# Designing a minibinder for the copper chaperone PCu(A)C

The target was the copper chaperone PCu(A)C from Burkholderiales.

Target sequence: MPLRFILAFLLAVTAPLHARDYQAGKLHLEQPTARPTRPGQPAAAAYVTIENRGNAPDRLIGASTAVAGKTEIHTMTMEGGVMKMREAGEIMIAPGTTVVMQPGDGYHIMLLGLKKPLKTGEQFPLTLHFEKAGKVKVAVEVSDKIGGGPPRGHQGGGHPQAQ

Starting binder sequence: GDEDFERDFRRVFARPYREFRREPSGRALERFADSLRAVAERHGASDRAEAQVAVAIDFVLDEYRRRRAQ

Co-folded model of the target and the binder:
């Protein structure tokens, strides 16, 4: 086969680096998603699943994206039928555990000062800053459905609580 | 300030969320969203207040979709 056909075939087969799964050392990242926003909406939330397959803890200590002026790591709880939310600053991911971010109890990444609307079917880059694994760039899918895979119901919460 | 927003947000959250839970519908979701957006507007519509309201709406919308999917 001529080398030119092989190269063209490889370009057609190569999946984007921002597919659903990402790896950073021993961390496995899945399904980074955000919900679409209303016109003029100044903020949104992003959600990602983080599995630590290693023997040592790591920490998500920050995030950044060009689509927002600032990002913050927040946690939410439902207490007595009322939502309470606070800035967590970081997320510890204990060895052998999974942190599932979803709307509800647990963590999410706040995107503050959005520079444009987030529209269904679009993607935007988000850089996650891990204390040990370093920086990981993921493509966040804007979708009406957060997560998009079945495993979310298997893991209970989105807290890095004791394992 | 932020403490006033948080207190008002919690006070306003309970009733429209309870009404949504009792009878989930697109209309109940709109009433929930409108109630919480009004809290953010009363407190100056800061990025932080709007972000908290957006997450609250995401939470209820996700619950609505789960109930419909059965």
């Amino acid at each position: 086969m001529p080398l030119r056909f092989i190269l063209a075939f490889l370009l057609a087969v190569t999946a984007p680096l921002h597919a659903r799964d990402y790896q950073a050392g021993k961390l496995h990242l899945e399904q980074p998603t955000a919900r679409p926003t209303r016109p003029g909406q100044p903020a949104a939330a992003a959600y990602v699943t983080i599995e630590n397959r290693g023997n040592a803890p790591d920490r998500l200590i920050g995030a950044s994206t060009a689509v927002a002026g600032k990002t913050e790591i927040h946690t939410m709880t439902m207490e007595g039928g009322v939502m309470k939310m606070r800035e967590a600053g970081e997320i510890m991911i204990a060895p052998g555990t999974t942190v599932v971010m979803q709307p509800g109890d647990g963590y999410h990444i706040m995107l503050l000062g959005l520079k444009k609307p987030l529209k269904t079917g679009e993607q935007f880059p988000l850089t996650l800053h891990f204390e040990k694994a370093g920086k990981v760039k993921v493509a966040v899918e804007v979708s009406d459905k957060i997560g998009g895979g079945p495993p979310r119901g298997h893991q209970g919460g989105g807290h890095p609580q004791a394992q | 300030g932020d403490e006033d927003f948080e207190r008002d947000f919690r006070r306003v959250f309970a009733r429209p969320y309870r009404e949504f839970r009792r009878e989930p519908s697109g209309r109940a979701l709109e009433r929930f969203a409108d109630s919480l957006r009004a809290v953010a507007e009363r407190h100056g519509a800061s990025d932080r207040a709007e972000a908290q309201v957006a997450v609250a709406i995401d939470f209820v919308l996700d619950e609505y979709r789960r109930r419909r999917a059965q």

All structures and binding outcomes described here came from computation, not from experimental measurement.

## The face of helix 3

Round 1 tested F59P in the binder's third helix, where Phe59 lay against target Met76, Met78, Met83, Pro103 and Gly104. The change was computed to be strongly unfavorable, and no reliable binding arrangement emerged. Proline probably both disrupted the helix and withdrew a ring well suited to this hydrophobic patch.

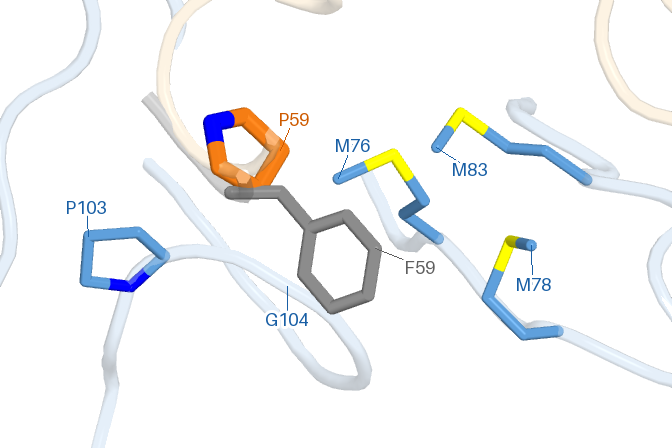
F59P beside target Met76, Met78, Met83, Pro103 and Gly104, with the old side chain gray, the new one orange and target residues blue. The close-ups each come from a single predicted structure, whose polar contacts are dashed; the text goes by what most predictions agree on, which may be fewer bonds.

In round 2, R48L replaced an arginine that formed a salt bridge with target Glu72 and rested on His74. It was predicted to be harmful. Leucine only grazed those residues, Met110 and Leu112, suggesting that it gave up a polar contact for little packing in return.

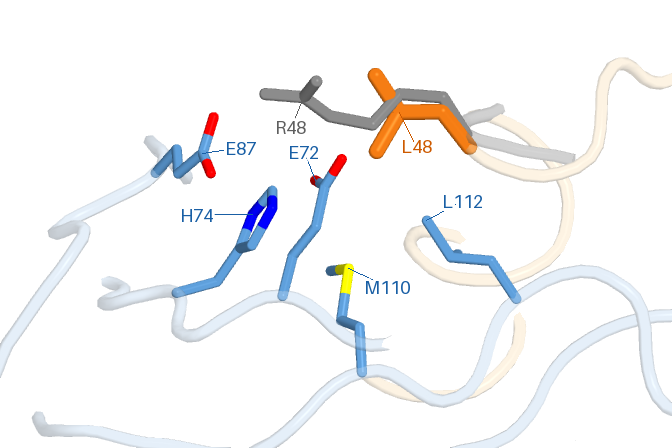
R48L with target Glu72, His74, Glu87, Met110 and Leu112.

Binder Ala56 touched target Met83, and round 3 enlarged it with A56L. This was predicted to be very harmful. The complex could not be modelled with confidence, perhaps because there was room for little more than a methyl group.

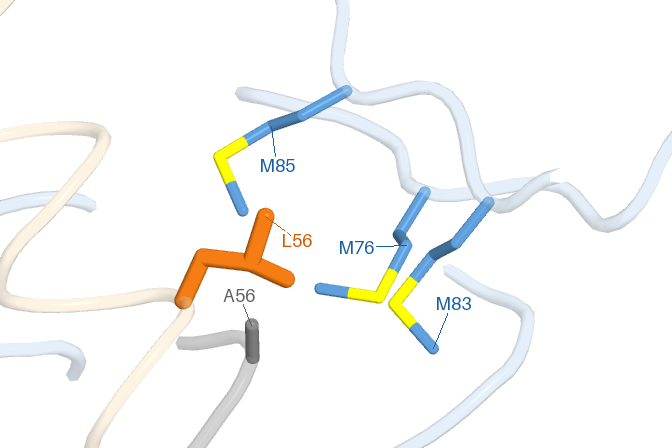
A56L near target Met76, Met83 and Met85.

Round 4 made A54L at an alanine that just brushed target Gln41 and Ala43. The result was computed to be unfavorable. Leucine reached target Ala44, but binder Asp47 lost a hydrogen bond to the backbone of target Gly113, and binder Arg65 its salt bridge with target Asp144. The extra bulk may have disturbed how the helix sat.

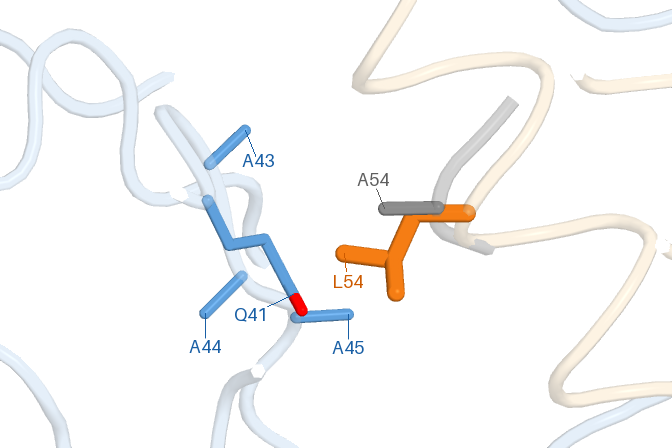
A54L beside target Gln41, Ala43, Ala44 and Ala45.

## The strand around target Met83

Round 5 introduced F9W in helix 1, where the phenylalanine leaned on target Met83. Predicted to be helpful, this design became the current lead. Tryptophan kept the packing and added a hydrogen bond to the Met83 backbone, which phenylalanine's ring cannot donate. That apparently outweighed losses elsewhere, including the bridge from binder Arg48 to target Glu72.

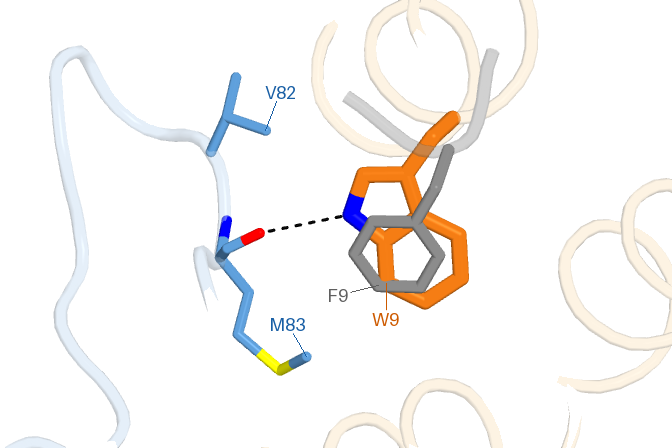
F9W with target Val82 and Met83.

In round 6, Q52W replaced a helix 3 glutamine that contacted target Met85. The change was computed to be favorable and joined F9W in the current lead. Tryptophan spread across target Met83, Lys84 and Met85, its broad ring probably covering more of the strand's nonpolar surface.

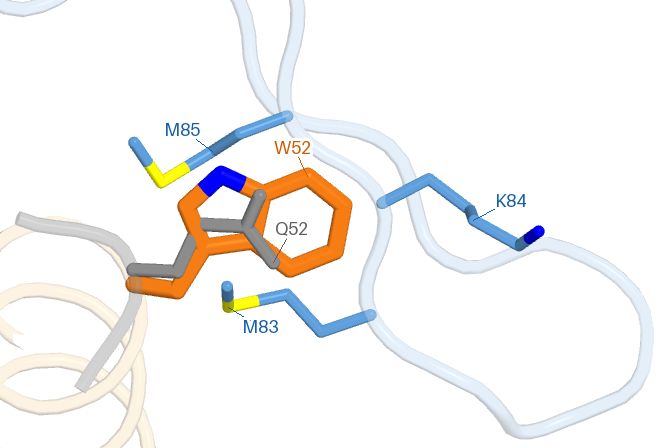
Q52W against target Met83, Lys84 and Met85.

## Target Arg35 and the edges of the site

Round 7 tested D58S. Binder Asp58 formed a salt bridge with target Arg35, hydrogen-bonded to Tyr47 and touched Pro103. The substitution was computed to be highly unfavorable. Serine still hydrogen-bonded to Arg35, and binder Asp62 took up a salt bridge with it, but neither seemed to replace a carboxylate placed to engage Arg35 and Tyr47 together.

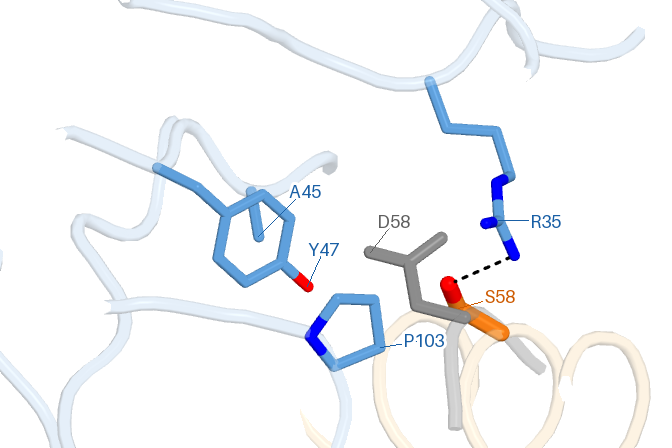
D58S with target Arg35, Ala45, Tyr47 and Pro103.

Round 8 combined R10N/L61E, at binder residues touching target Val82 and Arg35, respectively. The pair was predicted to be harmless but no improvement, so the current lead stood. Glu61 gained a salt bridge with Arg35, while Asn10 scarcely reached Val82 and binder Glu6 lost its bridge to target Lys84. Gains and losses may have cancelled.

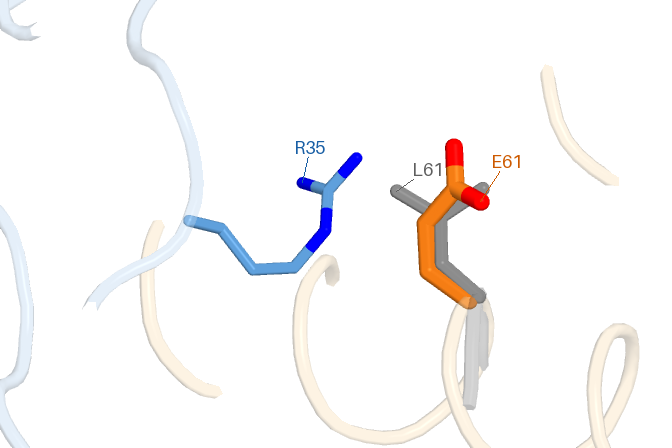
L61E beside target Arg35.

F13H/R66Y followed in round 9. Binder Phe13 contacted target Met78, Gly81, Val82 and Met83, whereas Arg66 had no consistent partner. Together the changes were predicted to be severely harmful. The binder shifted, His13 kept only Met83, and Tyr66 met target Pro151, Arg152 and Gly153. Lost hydrophobic cover was a plausible cause, although the two changes were not separated.

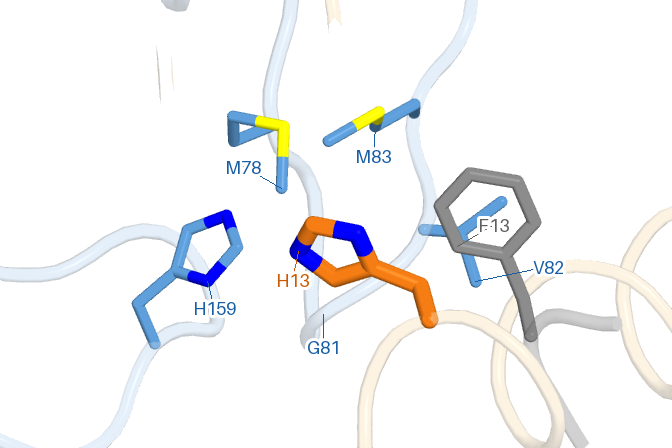
F13H with target Met78, Gly81, Val82, Met83 and His159.

## The loop from target Arg38 to Pro42

Round 10 made E50H, where the binder's glutamate lay on target Pro42. It was computed to be unfavorable. Histidine still touched Pro42, so the local contacts did not explain the result. Farther away, binder Trp9 and Trp52 lost their packing on target Met83, and binder Phe13 left target Met78.

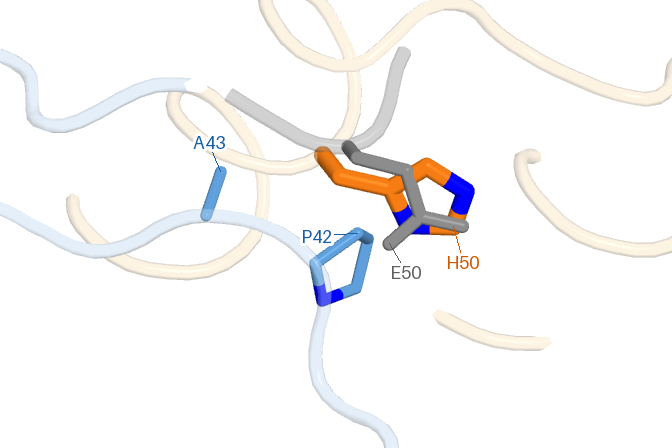
E50H near target Pro42 and Ala43.

Round 11 tried A54E at the alanine that lightly touched target Gln41, Ala43, Ala44 and Met110. The change was predicted to be harmful. Glutamate formed a salt bridge with target Arg38 and met Gln41, but the binder moved, and its Trp9 and Phe13 lost packing on the target's methionines. With both leucine and glutamate faring worse, this position appeared to need a small residue.

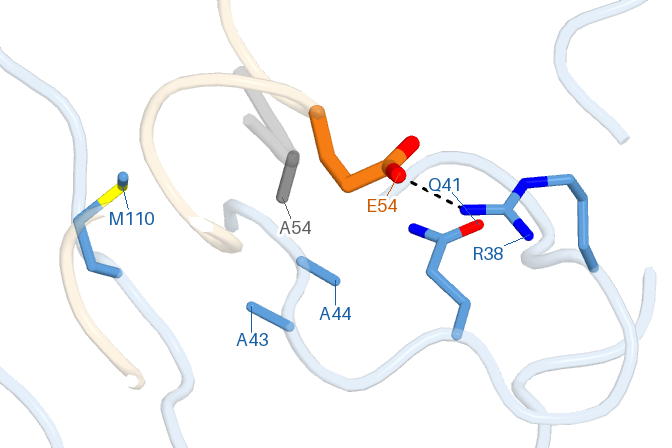
A54E among target Arg38, Gln41, Ala43, Ala44 and Met110.

## Helices 1 and 2

In round 12, R10N/E30D altered binder Arg10, which touched target Val82, and Glu30, which made no lasting contact. The combination was computed to be favorable, and both changes entered the current lead. Asn10 contacted Val82 and hydrogen-bonded to the target's Met83 backbone, while Trp9 lost its own bond there. Asp30 formed a salt bridge with target Arg38. Either new interaction could have contributed, since neither change was tested alone.

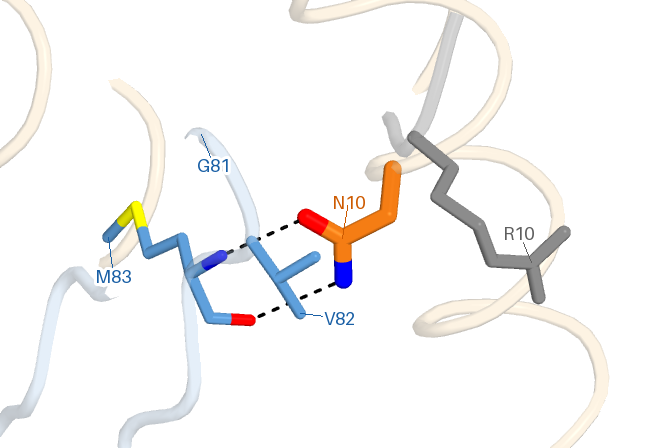
R10N with target Gly81, Val82 and Met83.

Round 13 made A14G at a binder position with no persistent target contact. This was predicted to be very harmful. Glycine made no steady contact either, but neighboring Phe13 traded target Met78 for Met83, and binder Val55 left target Met76. Glycine favors helices much less than alanine does and may have loosened helix 1.

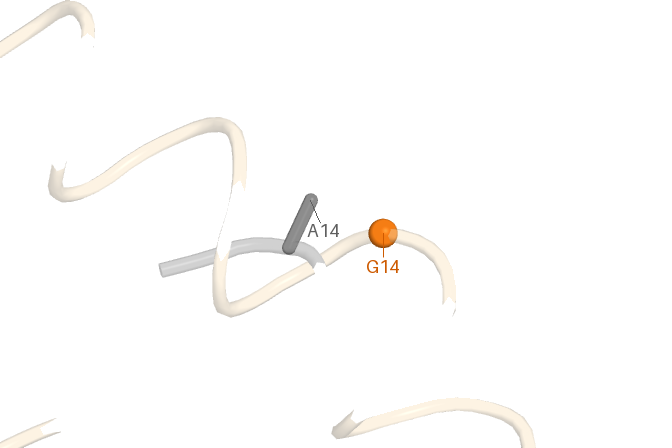
A14G, with no target residue near enough to be drawn.

## Along the length of helix 3

Round 14 paired E50H/L61E, at binder residues resting on target Pro42 and Arg35, respectively. The outcome was computed to be unfavorable. His50 stayed on Pro42, and Glu61 formed salt bridges with target Arg35 and Arg38. E50H was the likelier culprit, having been unfavorable alone in an earlier lead.

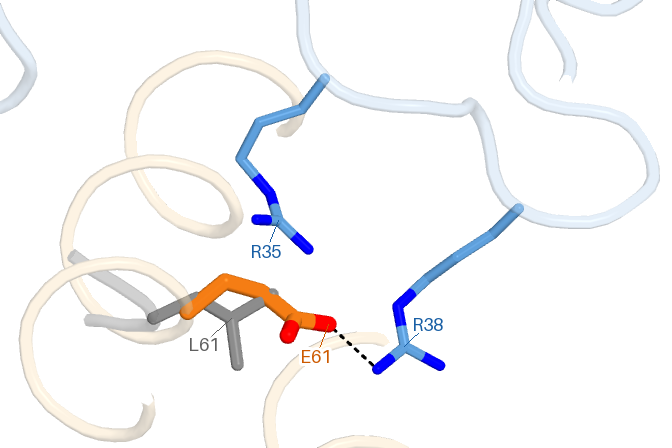
L61E with target Arg35 and Arg38.

Round 15 tested V55A/L61E. Binder Val55 nestled among target Met76, Met83, Met85, His108 and Met110, and Leu61 lay on target Arg35. The pair was computed to be neutral and was not carried forward. Ala55 retained only Met85, while Glu61 again bridged to target Arg35 and Arg38, possibly offsetting the lost packing.

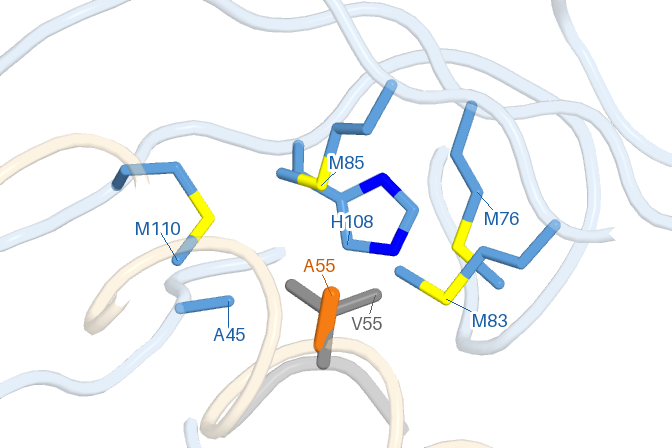
V55A among target Ala45, Met76, Met83, Met85, His108 and Met110.

In round 16, R37F/V55A changed the same valine together with binder Arg37, which sat close to the like charge of target Arg38. This combination was predicted to be harmful. Phe37 lay against Arg38 and Ala55 again kept only target Met85, while binder Asn10 and Trp52 lost their contacts with target Met83. Removing the repulsion may not have paid for the weaker packing, though neither change was isolated.

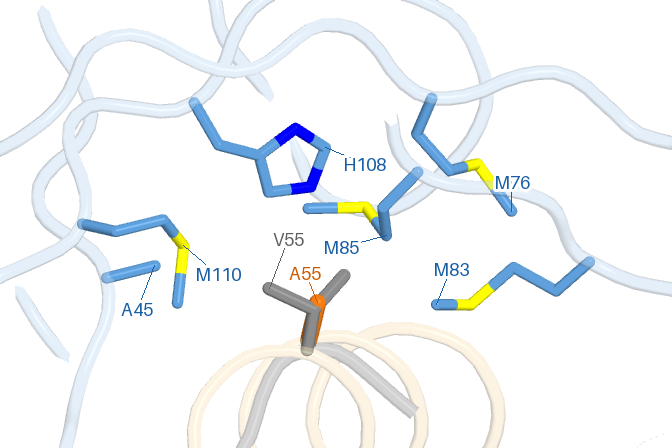
V55A with target Ala45, Met76, Met83, Met85, His108 and Met110.

## What the target asks of a binder

The best design was the lead from round 12, carrying F9W/R10N/E30D/Q52W. It was computed to be far more favorable than the start, with a confidently modelled interface.

Final binder sequence: GDEDFERDWNRVFARPYREFRREPSGRALDRFADSLRAVAERHGASDRAEAWVAVAIDFVLDEYRRRRAQ

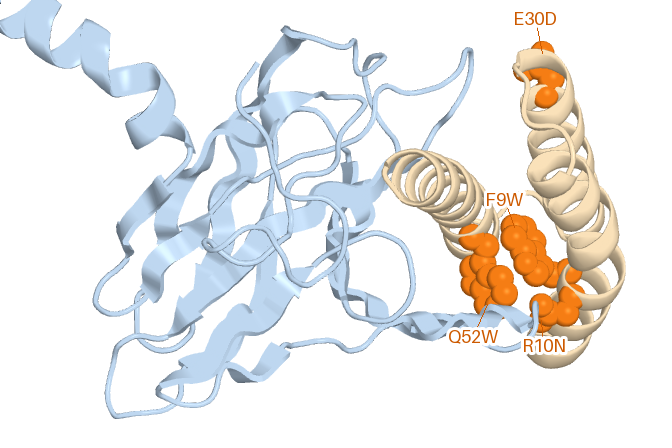
The final complex, with the target pale blue, the binder pale orange and side chains that differ from the start shown as orange spheres.

The predictions favored covering the target's methionine-rich surface with aromatic side chains: binder Trp9 on Met83, Trp52 along Met83 to Met85, Phe59 on Met76 and Met78, and probably Phe13 on Met78. Binder Val55 packed among these methionines, although its individual contribution remained unresolved.

Beside that surface, the predictions favored aspartate at binder position 58, engaging target Arg35 and Tyr47. They also favored Asn10 and Asp30 as a pair, reaching the target's Met83 backbone and Arg38. Arginine was preferred to leucine at binder position 48, and glutamate to histidine at 50.

The changes to avoid, according to the models, were larger side chains at binder Ala54 and Ala56, proline at 59 and glycine at 14. An added salt bridge did not guarantee a predicted gain, particularly when it came at the expense of packing on the target's methionines.